# Shaping a minibinder for a TerB family protein

A phenylalanine, flanked by aliphatic side chains and arginines, marks the binding site on this target, a TerB family tellurite resistance protein from Myxococcia (the sequence may be a single domain).

Target: MPVAPTPAPWDRMRRPGPERPGPGEATMDATVEKTIQALIATAWADGRVGDDEREVIETLLDAYGVTGGDAEQVRAWARTRRTLDQIDFAGMAEVDKVLLLQQAVFVTYIDGVQTEQELALLHDLARRLGIERSRANELIAATTARARARYEEERAAAH

Starting binder, 90 residues: MDREEEREIYRKFYRLAKKLDPKSAFLLKRLLQYGPDDEEDAIEIFTEIIKENNLSKEDTESLKKLFIQLFRLRNAREEEFWEALRSRRR

Predicted structure:
């Protein structure tokens, strides 16, 4: 018997089962939830920024279109300072892990600067996601360059 | 942007890319994820990766078209995310 074809990696980006969650359960995709949690933890690492943690949370909820009960669960989770070690990344597809790391780069670059602490956090995130160090270096560098370009374009247009 | 629509385009791209040798298929995936933000530069690298491939002319053109679609979707997604991050900071 020939071996059944392995599903393509991007098939794992699909939300786990469209099957019915239990009554009253949040309907947010587990991958989306883990991504938002990791991005919130990333934003907390910049504790020197002075941003209202509520503002960061609301921005991420808006970016992901998360509303209602799902948003309330995220807000409740985020009432306590969160770190990356509190998040279980098992089961995330590789493409989702890459997307998460790239979005974390944008979060760390939100004010046009990226501290050594934030850079170390991005590498810690990549390690926890199982992304090889050389690949992580390339992802972070390329994404940072894109984030910098967008920030600089925005600044030039403003002044 | 519709995530399911993006996945469909990715699925089509990957199906064609699997017809390449594994190294070339891997390099195209890396180009989508890590490559330069300039489309012309990305297309140049894409062309070099598939330069001596075994695909039909039709499949090669389809693969290029799908690559460009995915590249543009990445940029659009990043722009949308950046706008969301920046909108609350003025």
């Amino acid at each position: 018997m020939p071996v059944a074809p392995t599903p393509a990696p991007w098939d794992r980006m699909r939300r786990p089962g469209p099957e019915r969650p239990g009554p009253g359960e949040a309907t947010m995709d587990a991958t989306v939830e883990k991504t938002i949690q990791a991005l919130i933890a990333t934003a907390w690492a910049d504790g020197r920024v002075g941003d209202d943690e509520r503002e960061v949370i609301e921005t991420l909820l808006d970016a992901y279109g998360v509303t209602g009960g799902d948003a309330e669960q995220v807000r409740a989770w985020a009432r306590t300072r969160r770190t990356l070690d509190q998040i279980d990344f098992a089961g995330m597809a590789e493409v989702d892990k890459v997307l998460l790391l790239q979005q974390a780069v944008f979060v760390t670059y939100i004010d046009g600067v990226q501290t050594e602490q934030e850079l170390a956090l991005l590498h810690d995130l990549a390690r926890r996601l199982g992304i090889e160090r050389s690949r992580a270096n390339e992802l972070i560098a390329a994404t940072t360059a894109r984030a910098r370009a967008r920030y600089e374009e925005e600044r030039a247009a403003a002044h | 942007m519709d995530r399911e629509e993006e996945r469909e385009i990715y699925r089509k791209f990957y199906r064609l890319a699997k017809k390449l040798d594994p190294k070339s298929a891997f390099l195209l995936k890396r180009l989508l994820q890590y490559g330069p933000d300039d489309e012309e530069d990305a297309i140049e690298i894409f062309t070099e990766i598939i330069k001596e491939n075994n695909l039909s002319k039709e499949d090669t053109e389809s693969l290029k078209k799908l690559f460009i679609q995915l590249f543009r979707l990445r940029n659009a997604r990043e722009e949308e995310f950046w706008e969301a991050l920046r909108s609350r900071r003025r």

All structures and effects on binding here are a prediction model's presumably reasonable guesses, not measurements. Each mutant alters the binder and is compared with the working design, the best so far.

## Glu79→Lys and Leu85→Val

Problem: Glu79 grazes the target's Arg150, while Leu85 rests on its Thr59, Phe106, Val107 and Ile110. What do these mutations do?

Solution: The mutant scores below the working design. Lys79 still grazes Arg150, but Val85 misses Phe106 and Val107. Shorter reach may be responsible, though the charge reversal could contribute.

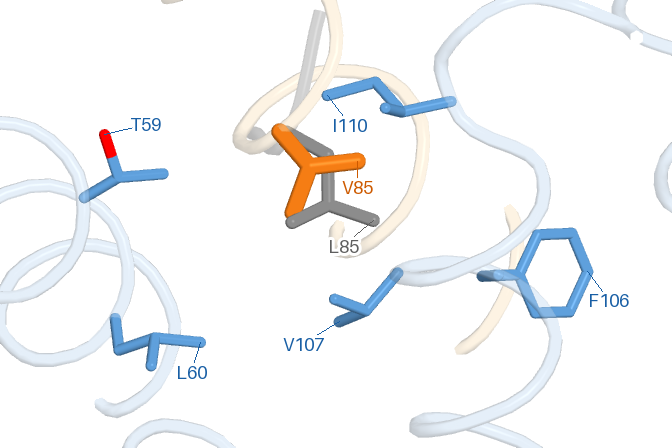
Leu85→Val near target Phe106, Val107 and Ile110, with the old side chain gray, the new one orange and target residues blue. Each close-up shows one of several predicted models, with close polar atoms joined by dashes; the discussion ignores those that don't recur across predictions.

## Trp82→Val

Problem: Trp82 lies against the target's Phe106, Ile110, Arg150 and Tyr151. How does valine compare?

Solution: It is expected to reduce affinity. Val82 touches only Phe106, and binder Arg86 loses its hydrogen bond to the target's Ile110 backbone. Valine seems too small for the surface that tryptophan covers.

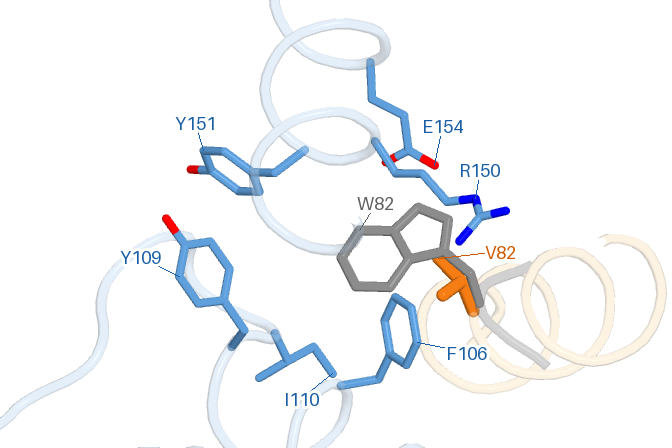
Trp82→Val beside target Phe106, Ile110, Arg150 and Tyr151.

## Trp82→Glu

Problem: The same tryptophan has the target's positive Arg150 among its four partners. What happens with glutamate?

Solution: The modelled interaction gets much weaker, and the binder cannot be placed reliably. Losing the broad ring and putting a charge beside nonpolar groups probably outweighs any attraction to arginine.

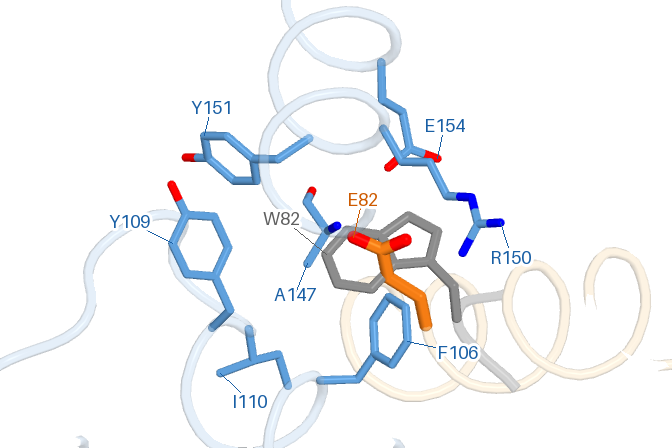
Trp82→Glu with target Phe106, Ile110, Arg150 and Tyr151.

## Tyr10→Met and Phe81→Tyr

Problem: Tyr10 touches the target's Val95, and Phe81 nestles among its Leu39, Leu60, Ala63, Gln103, Phe106 and Val107. How does this pair fare?

Solution: The mutant is predicted to bind far worse, with no trustworthy binding arrangement. Burying a hydroxyl in that mostly nonpolar pocket could be costly, but the effect of Met10 cannot be separated out.

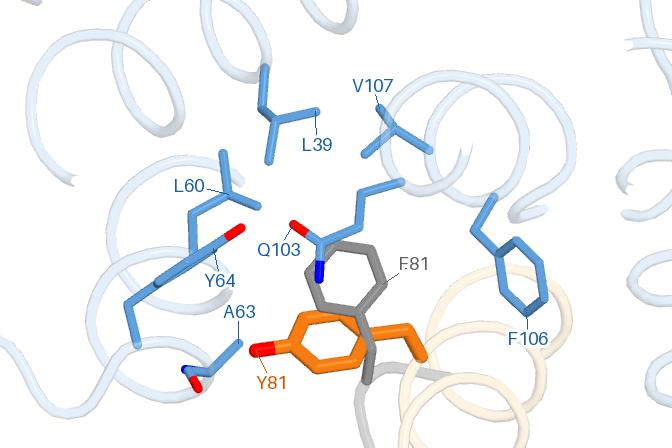
Phe81→Tyr, overlaid on the earlier design's pose, among target Leu39, Leu60, Phe106 and Val107.

## Arg3→Asp and Trp82→Tyr

Problem: Arg3 forms a salt bridge with the target's Asp96 and touches its Leu99, while Trp82 spans Phe106, Ile110, Arg150 and Tyr151. What follows from changing both?

Solution: Predicted affinity falls. Asp3 has no lasting partner. Tyr82 hydrogen-bonds to target Glu154 and keeps tryptophan's contacts except Tyr151. Either the lost salt bridge or the smaller ring might be the cause.

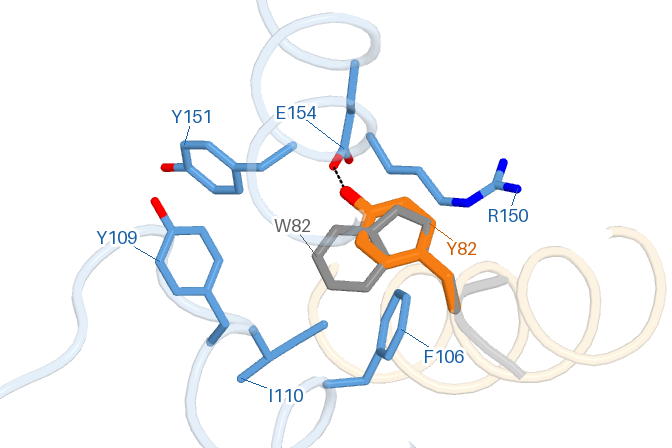
Trp82→Tyr near target Phe106, Tyr151 and Glu154.

## Arg74→His and Asn75→Glu

Problem: Arg74 presses against the target's like-charged Arg146, and Asn75 brushes its Arg150. Does altering these charges matter?

Solution: The mutant scores about level with the working design, which stays. His74 leaves the interface and Glu75 still brushes Arg150. The binder shifts, losing contacts with target Val95, Asp96 and Leu99, which may cancel any relief from repulsion.

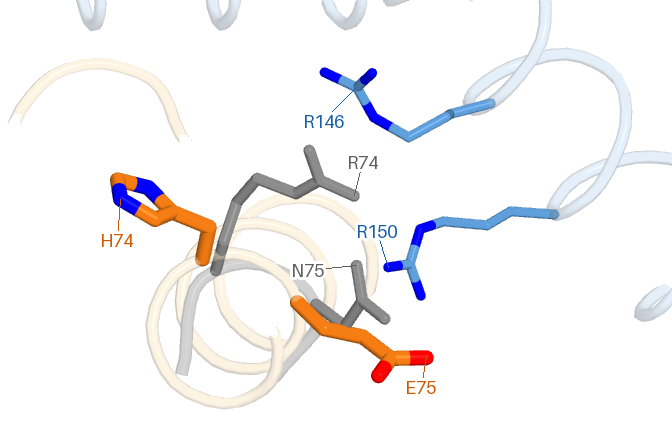
Arg74→His and Asn75→Glu facing target Arg146 and Arg150.

## Arg11→Glu, Glu78→Trp and Arg89→Tyr

Problem: Arg11 has no regular partner. Glu78 touches the target's Phe106 and pairs with its Arg146; Arg89 touches Ile110 and pairs with Asp111. What is the combined effect?

Solution: The modelled interaction gets weaker. Glu11 remains unengaged, while Trp78 adds target Gln102 and Tyr89 adds Val56. Both salt bridges vanish, however, and the extra packing apparently does not compensate.

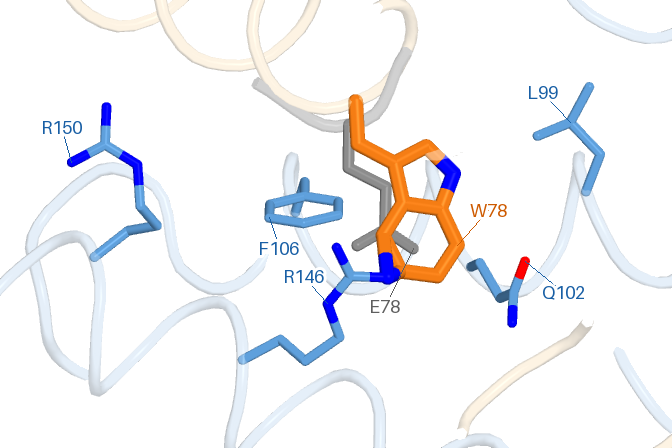
Glu78→Trp beside target Gln102, Phe106 and Arg146.

## Leu85→Phe

Problem: Leu85 sits against the target's Thr59, Phe106, Val107 and Ile110. How does an aromatic ring do here?

Solution: This mutant is predicted to bind worse. Phe85 gains target Leu60 but loses Phe106, and binder Ala84 and Arg86 also lose contacts. Since Val85 misses Phe106 too, leucine's shape may matter more than bulk.

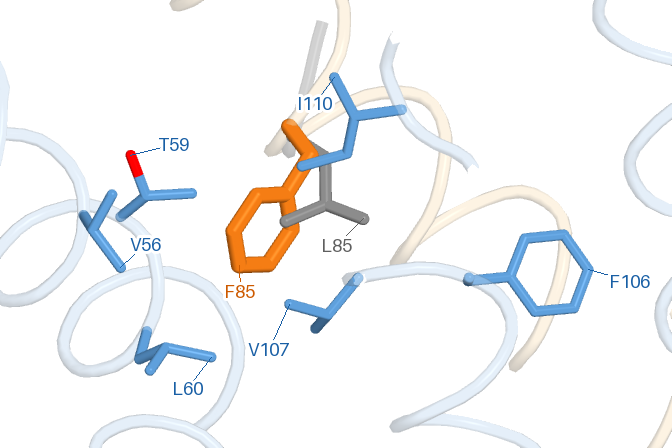
Leu85→Phe among target Thr59, Leu60, Phe106, Val107 and Ile110.

## Gln33→Met and Arg74→Lys

Problem: Gln33 makes a hydrogen bond involving the backbone with the target's Gln102 and touches its Leu139. Arg74 abuts target Arg146. What do methionine and lysine bring?

Solution: They are expected to enhance affinity, and this mutant becomes the working design. Met33 lies on target Glu94, binder Tyr34 adds Val98 and Arg135, and Lys74 merely skims Gln102. New packing and less repulsion could both help, although binder Arg3, Tyr10 and Arg77 lose contacts.

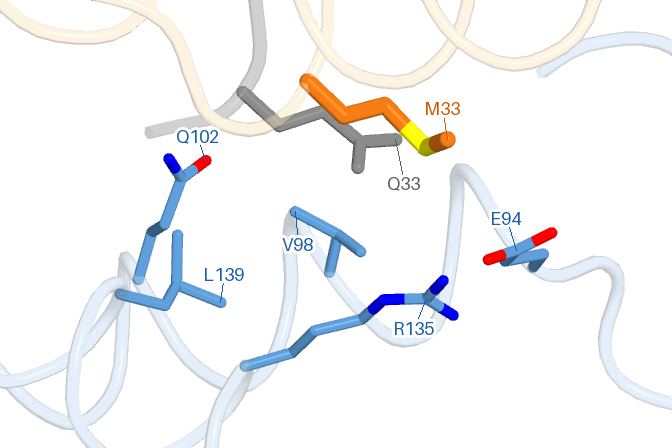
Gln33→Met with target Glu94, Val98, Gln102 and Leu139.

## Phe81→His and Arg86→Glu

Problem: Phe81 fills the pocket by the target's Leu60 and Val107. Arg86 hydrogen-bonds to the target's Ile110 backbone, touches Tyr151 and pairs with Glu154. How do the replacements compare?

Solution: The mutant scores far below the working design, and its placement is uncertain. Histidine brings polarity into a greasy pocket and glutamate would face another acid, so either could be to blame.

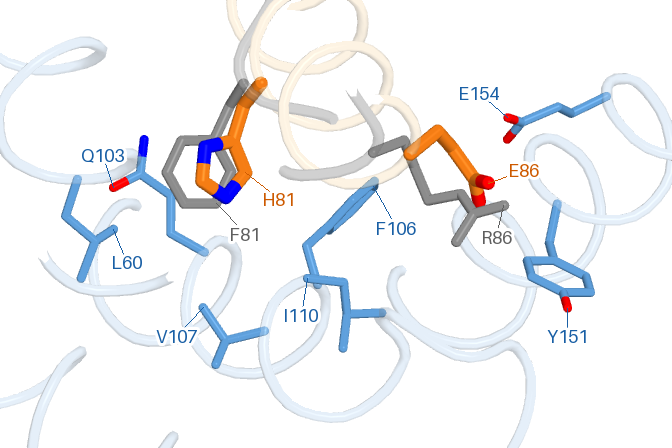
Phe81→His and Arg86→Glu, overlaid on the earlier design's pose, near target Leu60, Phe106, Ile110 and Glu154.

## Arg30→Phe

Problem: Arg30 now sits near the target's Arg135, another positive charge. What does a neutral ring change?

Solution: Predicted affinity is essentially unchanged, and Arg30 stays. Phe30 settles against Arg135, suggesting that neither this packing nor the former repulsion counts for much.

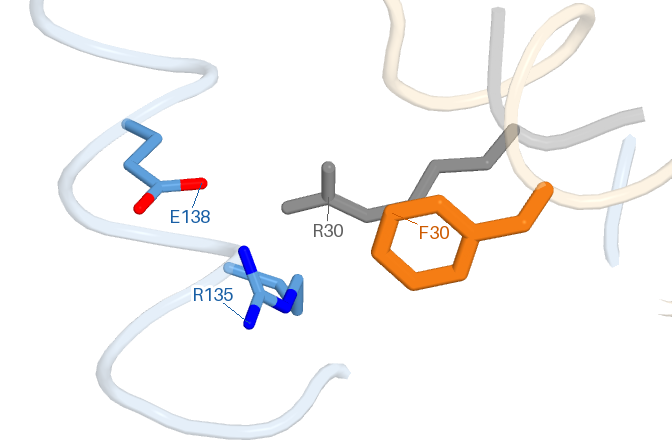
Arg30→Phe near target Arg135 and Glu138.

## Arg3→Leu, Tyr34→Asp and Trp82→Ile

Problem: Arg3 currently lacks a partner. Tyr34 covers the target's Val98, Arg135 and Leu139, and Trp82 keeps its four contacts. How does this trio perform?

Solution: Binding is predicted to weaken. The binder shifts, Leu3 stays unengaged, Asp34 retains only Leu139, and Ile82 only Phe106 and Arg150. Removing two large rings plausibly leaves too much surface uncovered.

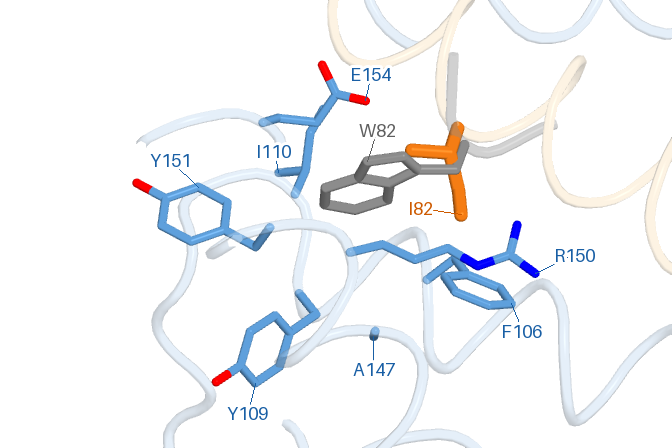
Trp82→Ile beside target Phe106, Ile110, Arg150 and Tyr151.

## Arg3→Tyr, Met33→Leu and Arg88→His

Problem: Arg3 is free and Met33 touches the target's Glu94. Arg88 contacts the target's Glu55 and Glu58, hydrogen-bonds to Thr59 and pairs with Asp62. What results?

Solution: The modelled interaction gets stronger, making this the working design. Tyr3 meets target Val32 and hydrogen-bonds to Asp96, Leu33 adds Val95 and Val98, and His88 keeps only Thr59. Binder Glu79 also gains a salt bridge to Arg150. Wider nonpolar contact may explain the gain, but no mutation can be credited alone.

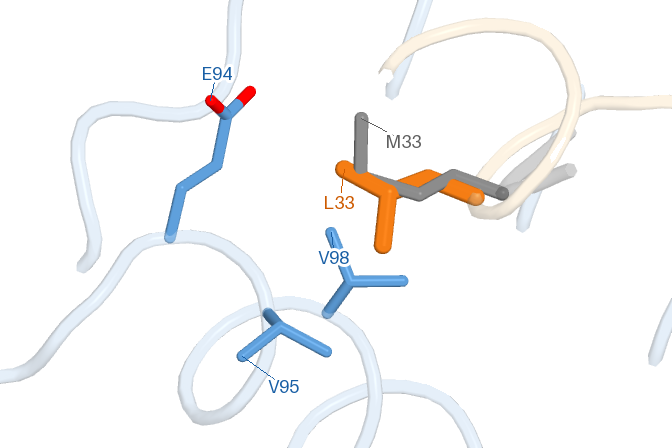
Met33→Leu against target Glu94, Val95 and Val98.

## Arg7→Tyr

Problem: Arg7 holds no consistent contact with the target. What does tyrosine do in its place?

Solution: It is expected to reduce affinity. Tyr7 hardly reaches the target's Trp10, and the binder shifts: its Leu33 loses Glu94, and its Tyr34 trades Arg135 and Leu139 for Val95. That rearrangement may be the cost.

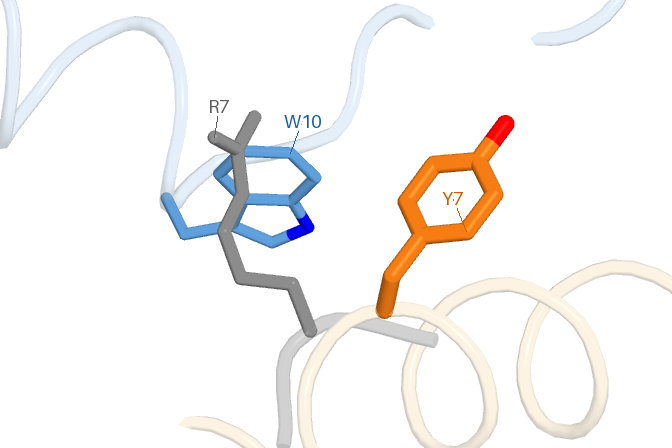
Arg7→Tyr near target Trp10, with the old binder overlaid on the new pose.

## Tyr14→Met

Problem: Tyr14 only brushes the target's Val95. Does methionine make a difference?

Solution: The mutant is predicted to bind better and becomes the working design. Met14 makes no lasting target contact, but binder Lys29 now touches Glu94 and binder His88 touches Glu55. The effect looks indirect, and the contacts do not establish its cause.

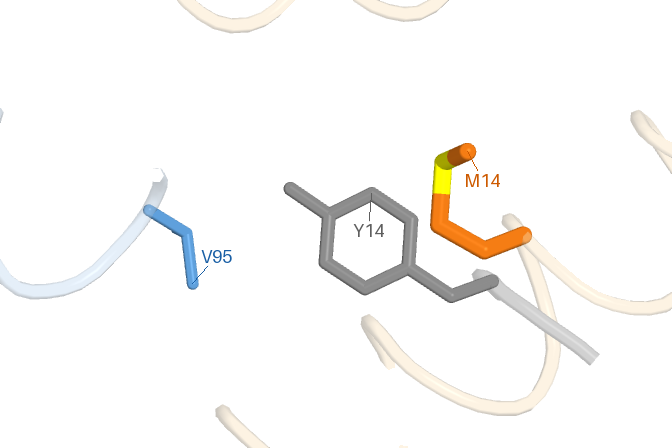
Tyr14→Met near target Val95.

## Arg30→Lys, Glu78→Asp and Glu80→Arg

Problem: Arg30 leans on the target's Arg135, and Glu80 has no regular partner. Glu78 touches the target's Phe106 and bridges to both Arg146 and Arg150. How do these swaps fare?

Solution: The modelled interaction gets much weaker. Lys30 and Arg80 have no steady partners, while Asp78 keeps Phe106 and the Arg146 bridge but loses Arg150. Aspartate's shorter reach and the added positive charge may contribute, though the contacts hardly explain so large a drop.

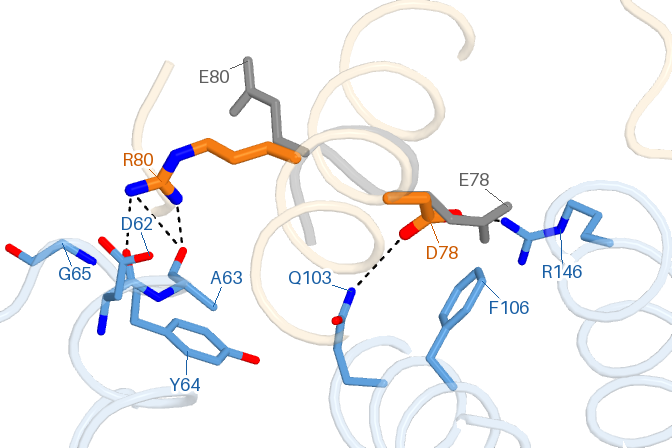
Glu78→Asp and Glu80→Arg with target Asp62, Phe106 and Arg146.

## Ala84→Lys

Problem: Ala84 makes glancing contact with the target's Thr59. What does a long, positive side chain do?

Solution: Predicted affinity holds about steady, so Ala84 stays. Lys84 pairs with target Asp62 and touches Ala63, but a salt bridge at the rim probably gains little over contact with water.

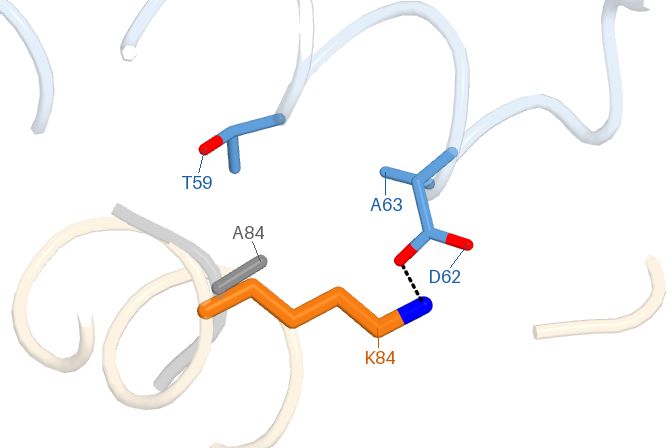
Ala84→Lys beside target Thr59, Asp62 and Ala63.

## What this target wants from a binder

The best design is the Tyr14→Met mutant, which also carries Arg3→Tyr, Gln33→Leu, Arg74→Lys and Arg88→His. It scores far above the start, with a confidently predicted interface.

Final binder: MDYEEEREIYRKFMRLAKKLDPKSAFLLKRLLLYGPDDEEDAIEIFTEIIKENNLSKEDTESLKKLFIQLFRLKNAREEEFWEALRSHRR

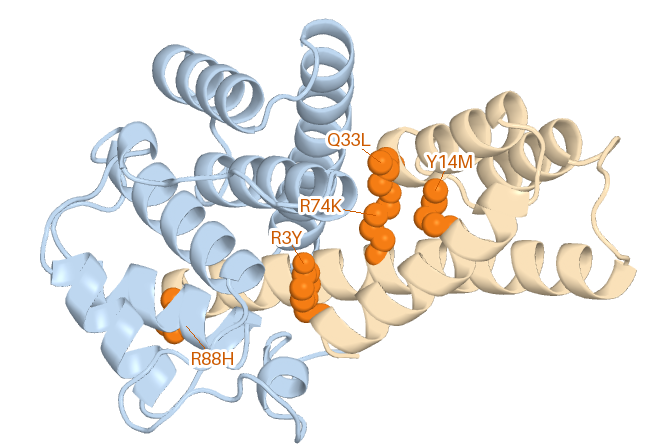
The final complex, with the target pale blue, the binder pale orange and side chains that differ from the start as orange spheres.

The predictions favor a nonpolar core on the binder's fourth helix, gathered around target Phe106: phenylalanine at 81 for the pocket, tryptophan at 82 to span from Ile110 to Tyr151, and leucine at 85. Around it they favor complementary charges, with binder Glu78 and Glu79 facing target Arg146 and Arg150, binder Arg86 facing Glu154, and binder Arg89 facing Asp111.

On the binder's first two helices, the favored combination puts Leu33 and Tyr34 over the target's Glu94, Val95 and Val98, and Tyr3 by its Val32 and Asp96. It also retains Arg7, which pairs with target Asp29 and Asp96 in the final model.

The predictions discourage smaller or charged residues at binder position 82 and a bulkier one at 85. Polar rings at 81 and losing glutamate at 78 also look risky, though both appear only alongside other mutations. Extra rim contacts at 30 or 84 bring no clear predicted gain.